The target was mevalonate kinase from Staphylococcus, an enzyme of isoprenoid biosynthesis; the sequence used may represent one domain. The site comprised several β-strands with neighbouring helices and loops, and the binder was a 113-residue nanobody.

Target sequence: MKTLSLDGYMVVIDTGVKGSTRQAVEDVHKLCEDPQYMSHVKHIGKLVLRASDVIEHHNFEALADIFNECHADLKALTVSHDKIEQLMKIGKENGAIAGKLTGAGRGGSMLLLAKDLPTAKNIVKAVEKAGAAHTWIENLGG

Starting nanobody: DVQLQASGGGSVQAGGSLRLSCVASQNLDMSLNAGWYRQVPGSQRERVALIIDDLIIYAGSVEGRFTISRDNAKNSIYLQMNNLKPEDSAVYYCRALDGGEYWGQGTQVTVSS

Predicted complex (target, then binder):
Amino acid sequence: MKTLSLDGYMVVIDTGVKGSTRQAVEDVHKLCEDPQYMSHVKHIGKLVLRASDVIEHHNFEALADIFNECHADLKALTVSHDKIEQLMKIGKENGAIAGKLTGAGRGGSMLLLAKDLPTAKNIVKAVEKAGAAHTWIENLGG
Amino acid sequence: DVQLQASGGGSVQAGGSLRLSCVASQNLDMSLNAGWYRQVPGSQRERVALIIDDLIIYAGSVEGRFTISRDNAKNSIYLQMNNLKPEDSAVYYCRALDGGEYWGQGTQVTVSS
């Protein structure tokens, strides 16, 4: 059995923004009556399948690409939030190579990827200064 | 009241199995970011298994032997531990991230040779 590890870091951010998971799900359901929006849901499904393979092969850079693509789809499905986008921009300006919101969106938590611990620490400092409620750093290598 | 309740520890012989459970109170959501850590006295807690969003990550030393799972309806996570070894002996803690970092009280696992 192969070890599932990645050479990189994940910054977990609680934005402090409350959102409605139920309302976000209902809004996406309505949007997906239009095939244009449904294509975003289908693409996210493909990204999830790719992510399993990417993790199994220890490809942190490909995972970063998947995070960025997934977030773009989620944003197109209207489940992001101004605070999430603000913190995403700040994180990338401070060295994050990728990011996405987590859960149903419209608040709550988000994830940023960093290649090393000093970068992850710089991201934390910047997002906390910008008002993130809580932050954590997870070493994806174990 | 305890926000996370871990249970299922015990003593087993090497090669045995145990299943740990961790139940969160209704005001603490484990559906997004939760996991299992363990600690041997004198050492720092180490990650055993972690669920973040749809990603599952295991420590290399437990890969293929341990399985983390989640039941959102019961607001619970589990750790199925198979083929246990003496070096797996530790206090096992569950952790959740939901507006803060929350830890269970721990449950002792002891594996004898």

All structures and binding outcomes were computed rather than measured. Residues are numbered sequentially along each chain, not by an antibody scheme. Each trial modified the best design so far, called the parent, and substitutions were made only in the binder.

## Trial 1: position 97

The first trial put tryptophan in place of Leu97, a CDR3 residue that rested against target Trp136. Predicted binding was essentially unchanged, and the parent was kept. The indole contacted target Val12 and Trp136 and hydrogen-bonded to Ser109, but binder Gly99 lost its backbone hydrogen bonds to target Asp14 and His134. The gains and losses may have cancelled.

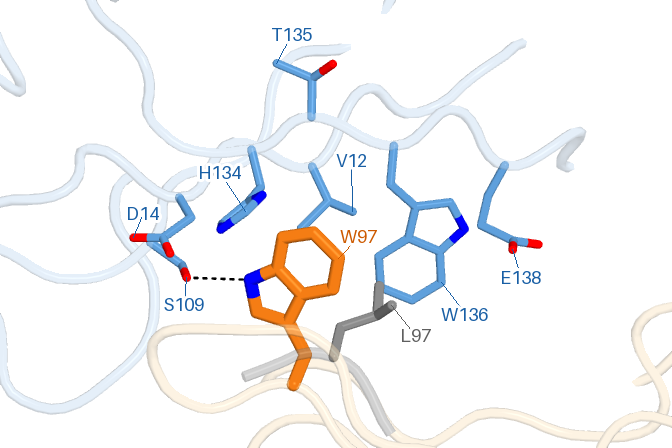
Tryptophan (orange) in place of Leu97 (gray), with target residues in blue, including Val12, Ser109 and Trp136. Only one of the repeated predictions is pictured each time, with dashes for its possible hydrogen bonds; only those that persist from model to model count as bonds in the text.

## Trial 2: positions 53 and 97

Glutamate in place of Asp53 was combined with phenylalanine in place of Leu97. Asp53, in CDR2, formed a salt bridge with target Lys100 and touched Thr102, while the leucine met target Trp136. The pair came out behind in the prediction and was dropped. No reliable model of the complex emerged, so contacts could not explain the loss.

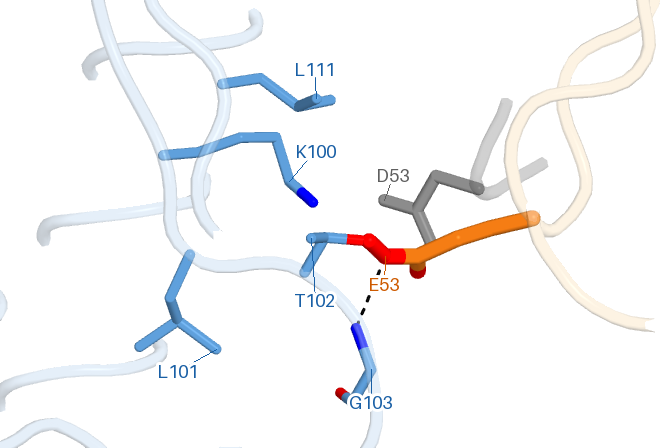
Glutamate in place of Asp53, near target Lys100, Thr102 and Gly103.

## Trial 3: positions 53 and 100

This variant carried lysine in place of Asp53, the partner of target Lys100, and valine in place of Gly100, a CDR3 residue that grazed target His134 and Trp136. It was predicted to diminish binding and was discarded. Its placement was uncertain. Repulsion between the two lysines was plausible, although the valine may also have contributed.

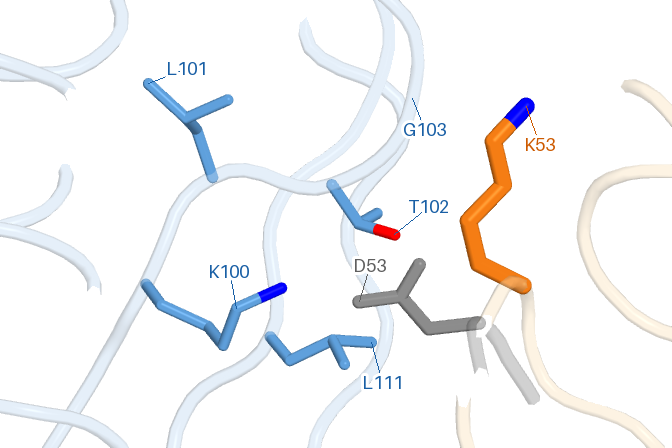
Lysine in place of Asp53, near target Lys100 and Thr102.

## Trial 4: position 57

Phenylalanine was tested in place of Ile57, a CDR2 residue in marginal contact with target Leu4 and Leu140. It came out ahead in the prediction and was carried forward. The ring lay against target Leu6, Met10, Ile55 and Leu140. Better filling of this hydrophobic patch probably outweighed the loss of the hydrogen bond between binder Gly99 and target Asp14.

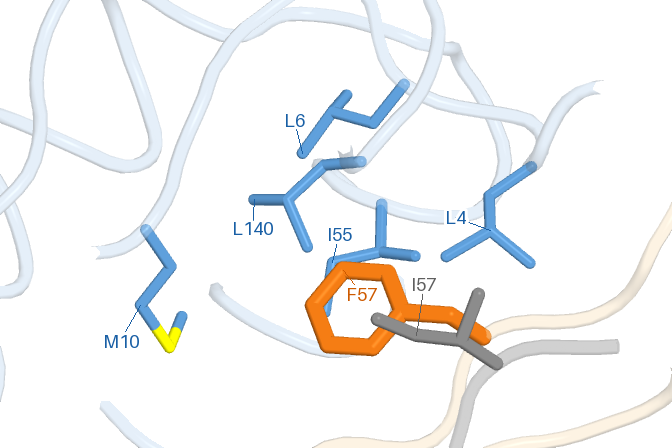
Phenylalanine in place of Ile57, among target Leu4, Leu6, Met10, Ile55 and Leu140.

## Trial 5: positions 55 and 100

Methionine in place of Leu55 accompanied alanine in place of Gly100. The CDR2 leucine contacted target Ile55 and Phe67, and the glycine brushed target Trp136. Together the substitutions were predicted to boost binding, and both entered the parent. The new residues kept the same partners, so the contacts did not explain the gain. Flexible methionine may have fitted the helical surface better, but neither change was tested alone.

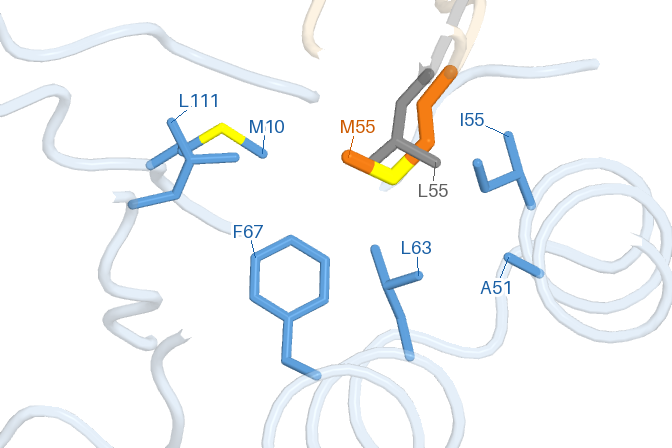
Methionine in place of binder Leu55, near target Ile55, Leu63 and Phe67.

## Trial 6: position 101

Threonine was introduced in place of Glu101, a CDR3 residue that only skimmed target Trp136. The variant came out level in the prediction and was not adopted. Threonine hydrogen-bonded to target His134 and leaned on Trp136. Among other shifts, binder Asp53 and Tyr58 lost hydrogen bonds to target Thr102 and Ser5, respectively, possibly offsetting the gain.

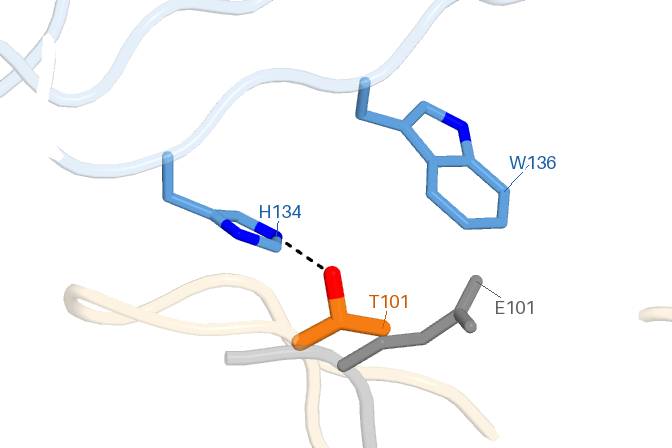
Threonine in place of Glu101, beside target His134 and Trp136.

## Trial 7: position 95

This trial put histidine in place of Arg95, the CDR3 residue that formed a salt bridge with target Glu138. Predicted binding fell sharply, and the parent stood. The complex could not be modelled with confidence. Histidine, shorter and mostly uncharged, was probably unable to maintain the bridge.

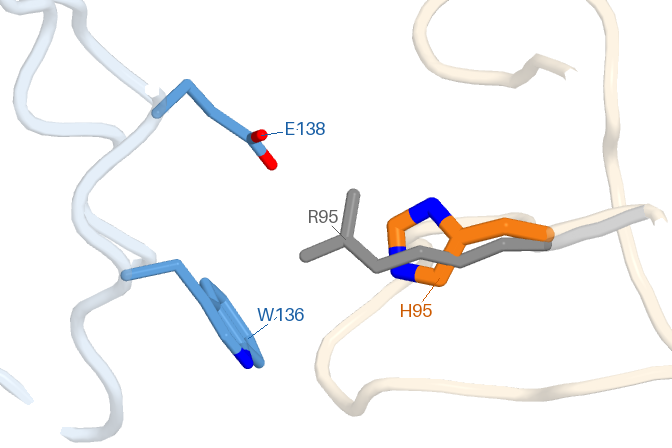
Histidine in place of Arg95, superimposed on the parent's pose, with target Trp136 and Glu138.

## Trial 8: position 95

Threonine in place of Arg95 altered the same partner of target Glu138. This variant came out far behind in the prediction and was rejected. Threonine made no stable target contact, and the nanobody shifted, gaining some contacts while binder Ile52 left target Met10 and Glu138. The arginine therefore appeared to help anchor the binder's orientation.

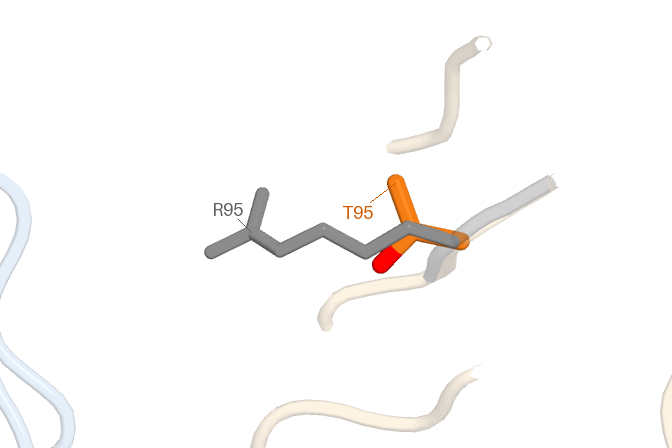
Threonine in place of Arg95, with the parent superimposed on the variant's pose.

## Trial 9: position 33

In CDR1, leucine was tried in place of Asn33, which hydrogen-bonded to target Glu138. The substitution was predicted to boost binding and was retained. Leucine sat against target Glu138, and neighbouring binder Leu32 gained contacts with target Val12 and Ser109. Closer packing of the loop against the strands seemed to outweigh the lost hydrogen bonds, both here and between binder Tyr58 and target Ser5.

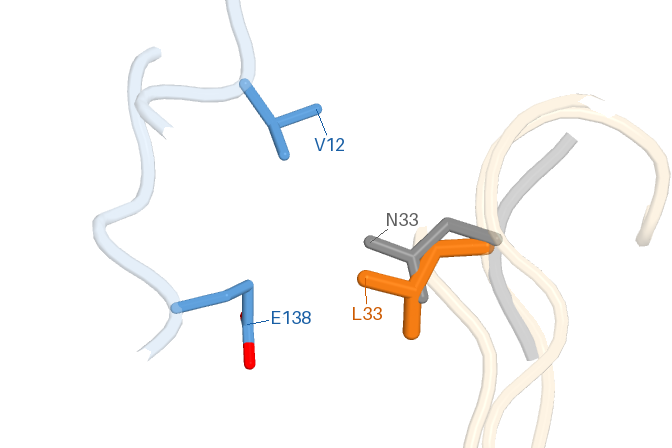
Leucine in place of Asn33, beside target Val12 and Glu138.

## Trial 10: position 57

Tryptophan went in place of Phe57, which contacted target Leu6, Ile55 and Leu140. The prediction showed little difference, so phenylalanine stayed. The larger ring exchanged target Leu6 for Leu63 while keeping the other two contacts, suggesting that the patch accepted either aromatic residue without rewarding extra bulk.

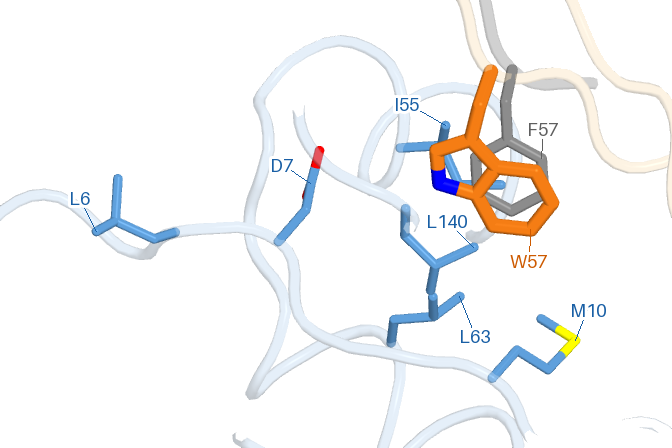
Tryptophan in place of Phe57, among target Leu6, Ile55, Leu63 and Leu140.

## Trial 11: positions 32 and 97

Isoleucine in place of Leu32, which touched target Val12 and Ser109, was paired with lysine in place of Leu97, which touched target Trp136. The variant came out behind in the prediction and was set aside. Both positions kept their partners, but binder Asp53 lost its hydrogen bond to target Thr102. Either β-branching in CDR1 or a charge on a hydrophobic surface could have been responsible.

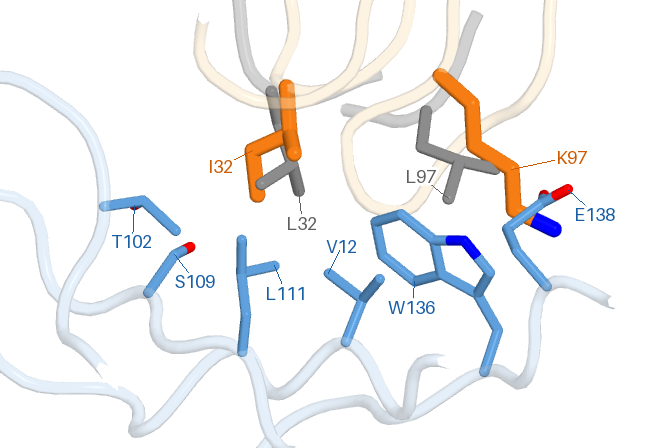
Isoleucine in place of Leu32 and lysine in place of Leu97, near target Val12, Ser109 and Trp136.

## Trial 12: positions 53 and 95

Leucine was put in place of both Asp53 and Arg95. The aspartate engaged target Lys100, Thr102 and Leu111, and the arginine paired with target Glu138. The change was predicted to diminish binding greatly and was not kept. No dependable arrangement was found, but leucine cannot form either salt bridge, which probably accounted for the loss.

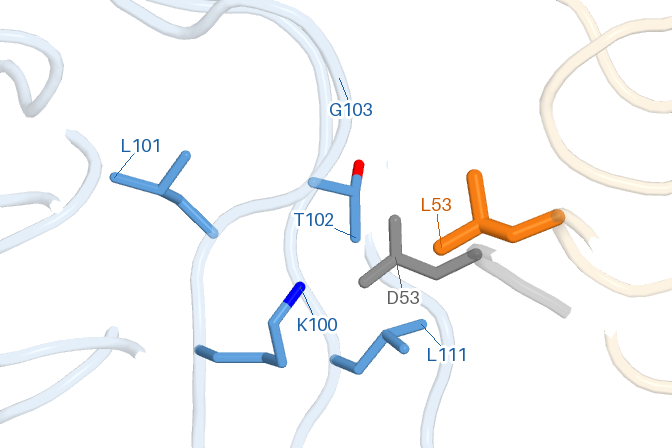
Leucine in place of Asp53, near target Lys100, Thr102 and Leu111.

## Trial 13: positions 33 and 95

Asparagine was restored in place of Leu33, along with lysine in place of Arg95; both outgoing residues contacted target Glu138. The pair came out far behind in the prediction, leaving the parent unchanged. Lysine preserved the salt bridge, whereas asparagine scarcely reached target Val12 and Glu138. The bridge alone thus seemed insufficient, though the cost could not be divided between the two substitutions.

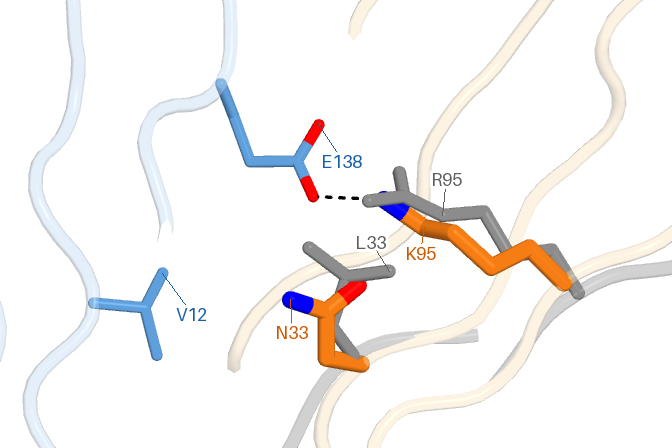
Asparagine in place of Leu33 and lysine in place of Arg95, with target Val12 and Glu138.

## Trial 14: positions 32 and 53

This trial combined glutamate in place of Leu32, which lay on target Val12 and Ser109, with valine in place of Asp53, which engaged target Lys100, Thr102 and Leu111. A large drop in binding was predicted, and neither was retained. The binder's position was unresolved. Placing a charge beside target Val12 and removing the salt bridge to Lys100 were both plausible causes.

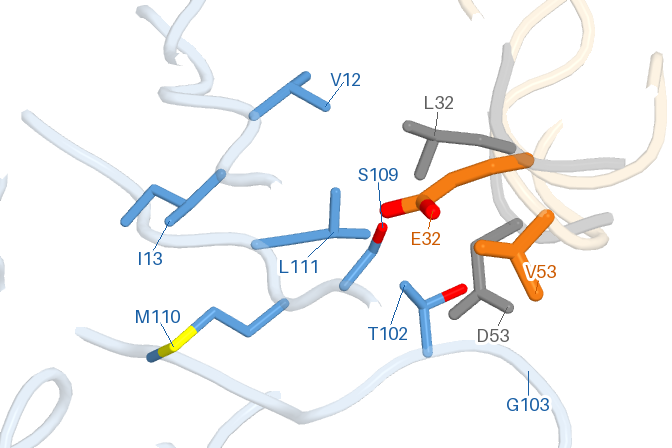
Glutamate in place of Leu32 and valine in place of Asp53, superimposed on the parent's pose, near target Val12, Thr102, Ser109 and Leu111.

## Trial 15: positions 50 and 53

CDR2 received arginine in place of Leu50, which hardly reached target Glu138, and glutamate in place of Asp53, the partner of target Lys100, Thr102 and Leu111. The combination came out ahead in the prediction and became the parent. Arginine formed a salt bridge with target Glu138 and a hydrogen bond to the Asn139 backbone. Glutamate kept the bridge to target Lys100 and hydrogen-bonded to the Gly103 backbone instead of Thr102.

The added charge pair probably helped, but neither substitution was isolated. Glutamate had also appeared in trial 2, so that loss may have reflected its pairing with phenylalanine or the different parent.

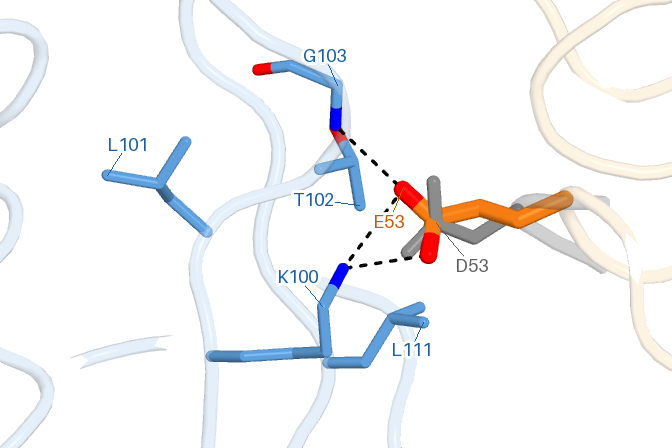
Glutamate in place of Asp53, with target Lys100, Thr102, Gly103 and Leu111.

## Resulting design and site preferences

The best design came from trial 15 and finished far ahead of the starting nanobody in the prediction, with a confidently modelled interface. Its new residues were Leu33, Arg50, Glu53, Met55, Phe57 and Ala100.

Final sequence: DVQLQASGGGSVQAGGSLRLSCVASQNLDMSLLAGWYRQVPGSQRERVARIIEDMIFYAGSVEGRFTISRDNAKNSIYLQMNNLKPEDSAVYYCRALDGAEYWGQGTQVTVSS

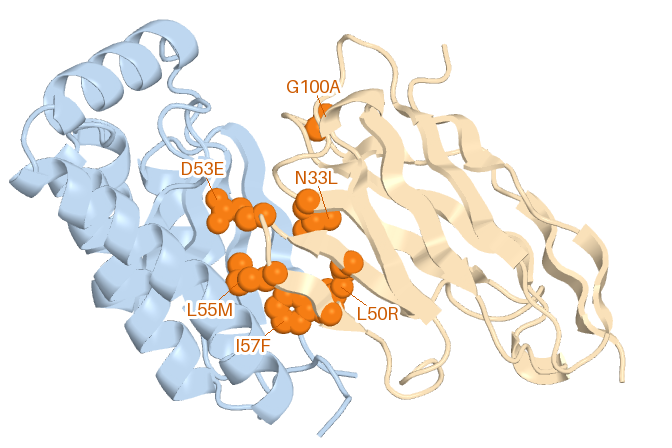
The final complex, with the target in pale blue, the binder in pale orange and the substituted side chains as orange spheres.

The predictions favored a binder that complemented two target charges. Target Glu138 was met by arginine at binder position 95, joined in the best design by another at 50, and target Lys100 by an acidic residue at 53.

Around these pairs, the predictions favored hydrophobic packing. An aromatic ring at binder position 57 covered target Leu6, Ile55 and Leu140, and methionine at 55, introduced together with alanine at 100, lay on target Ile55, Leu63 and Phe67. Binder leucines at 32, 33 and 97 and the unvaried Ile52 covered the strands.

Tryptophan at binder position 57 or 97 and threonine at 101 brought no further predicted benefit. The changes to avoid were replacing Arg95 and, on the evidence of paired substitutions only, removing the acid at 53 or introducing charge at 32 or 97.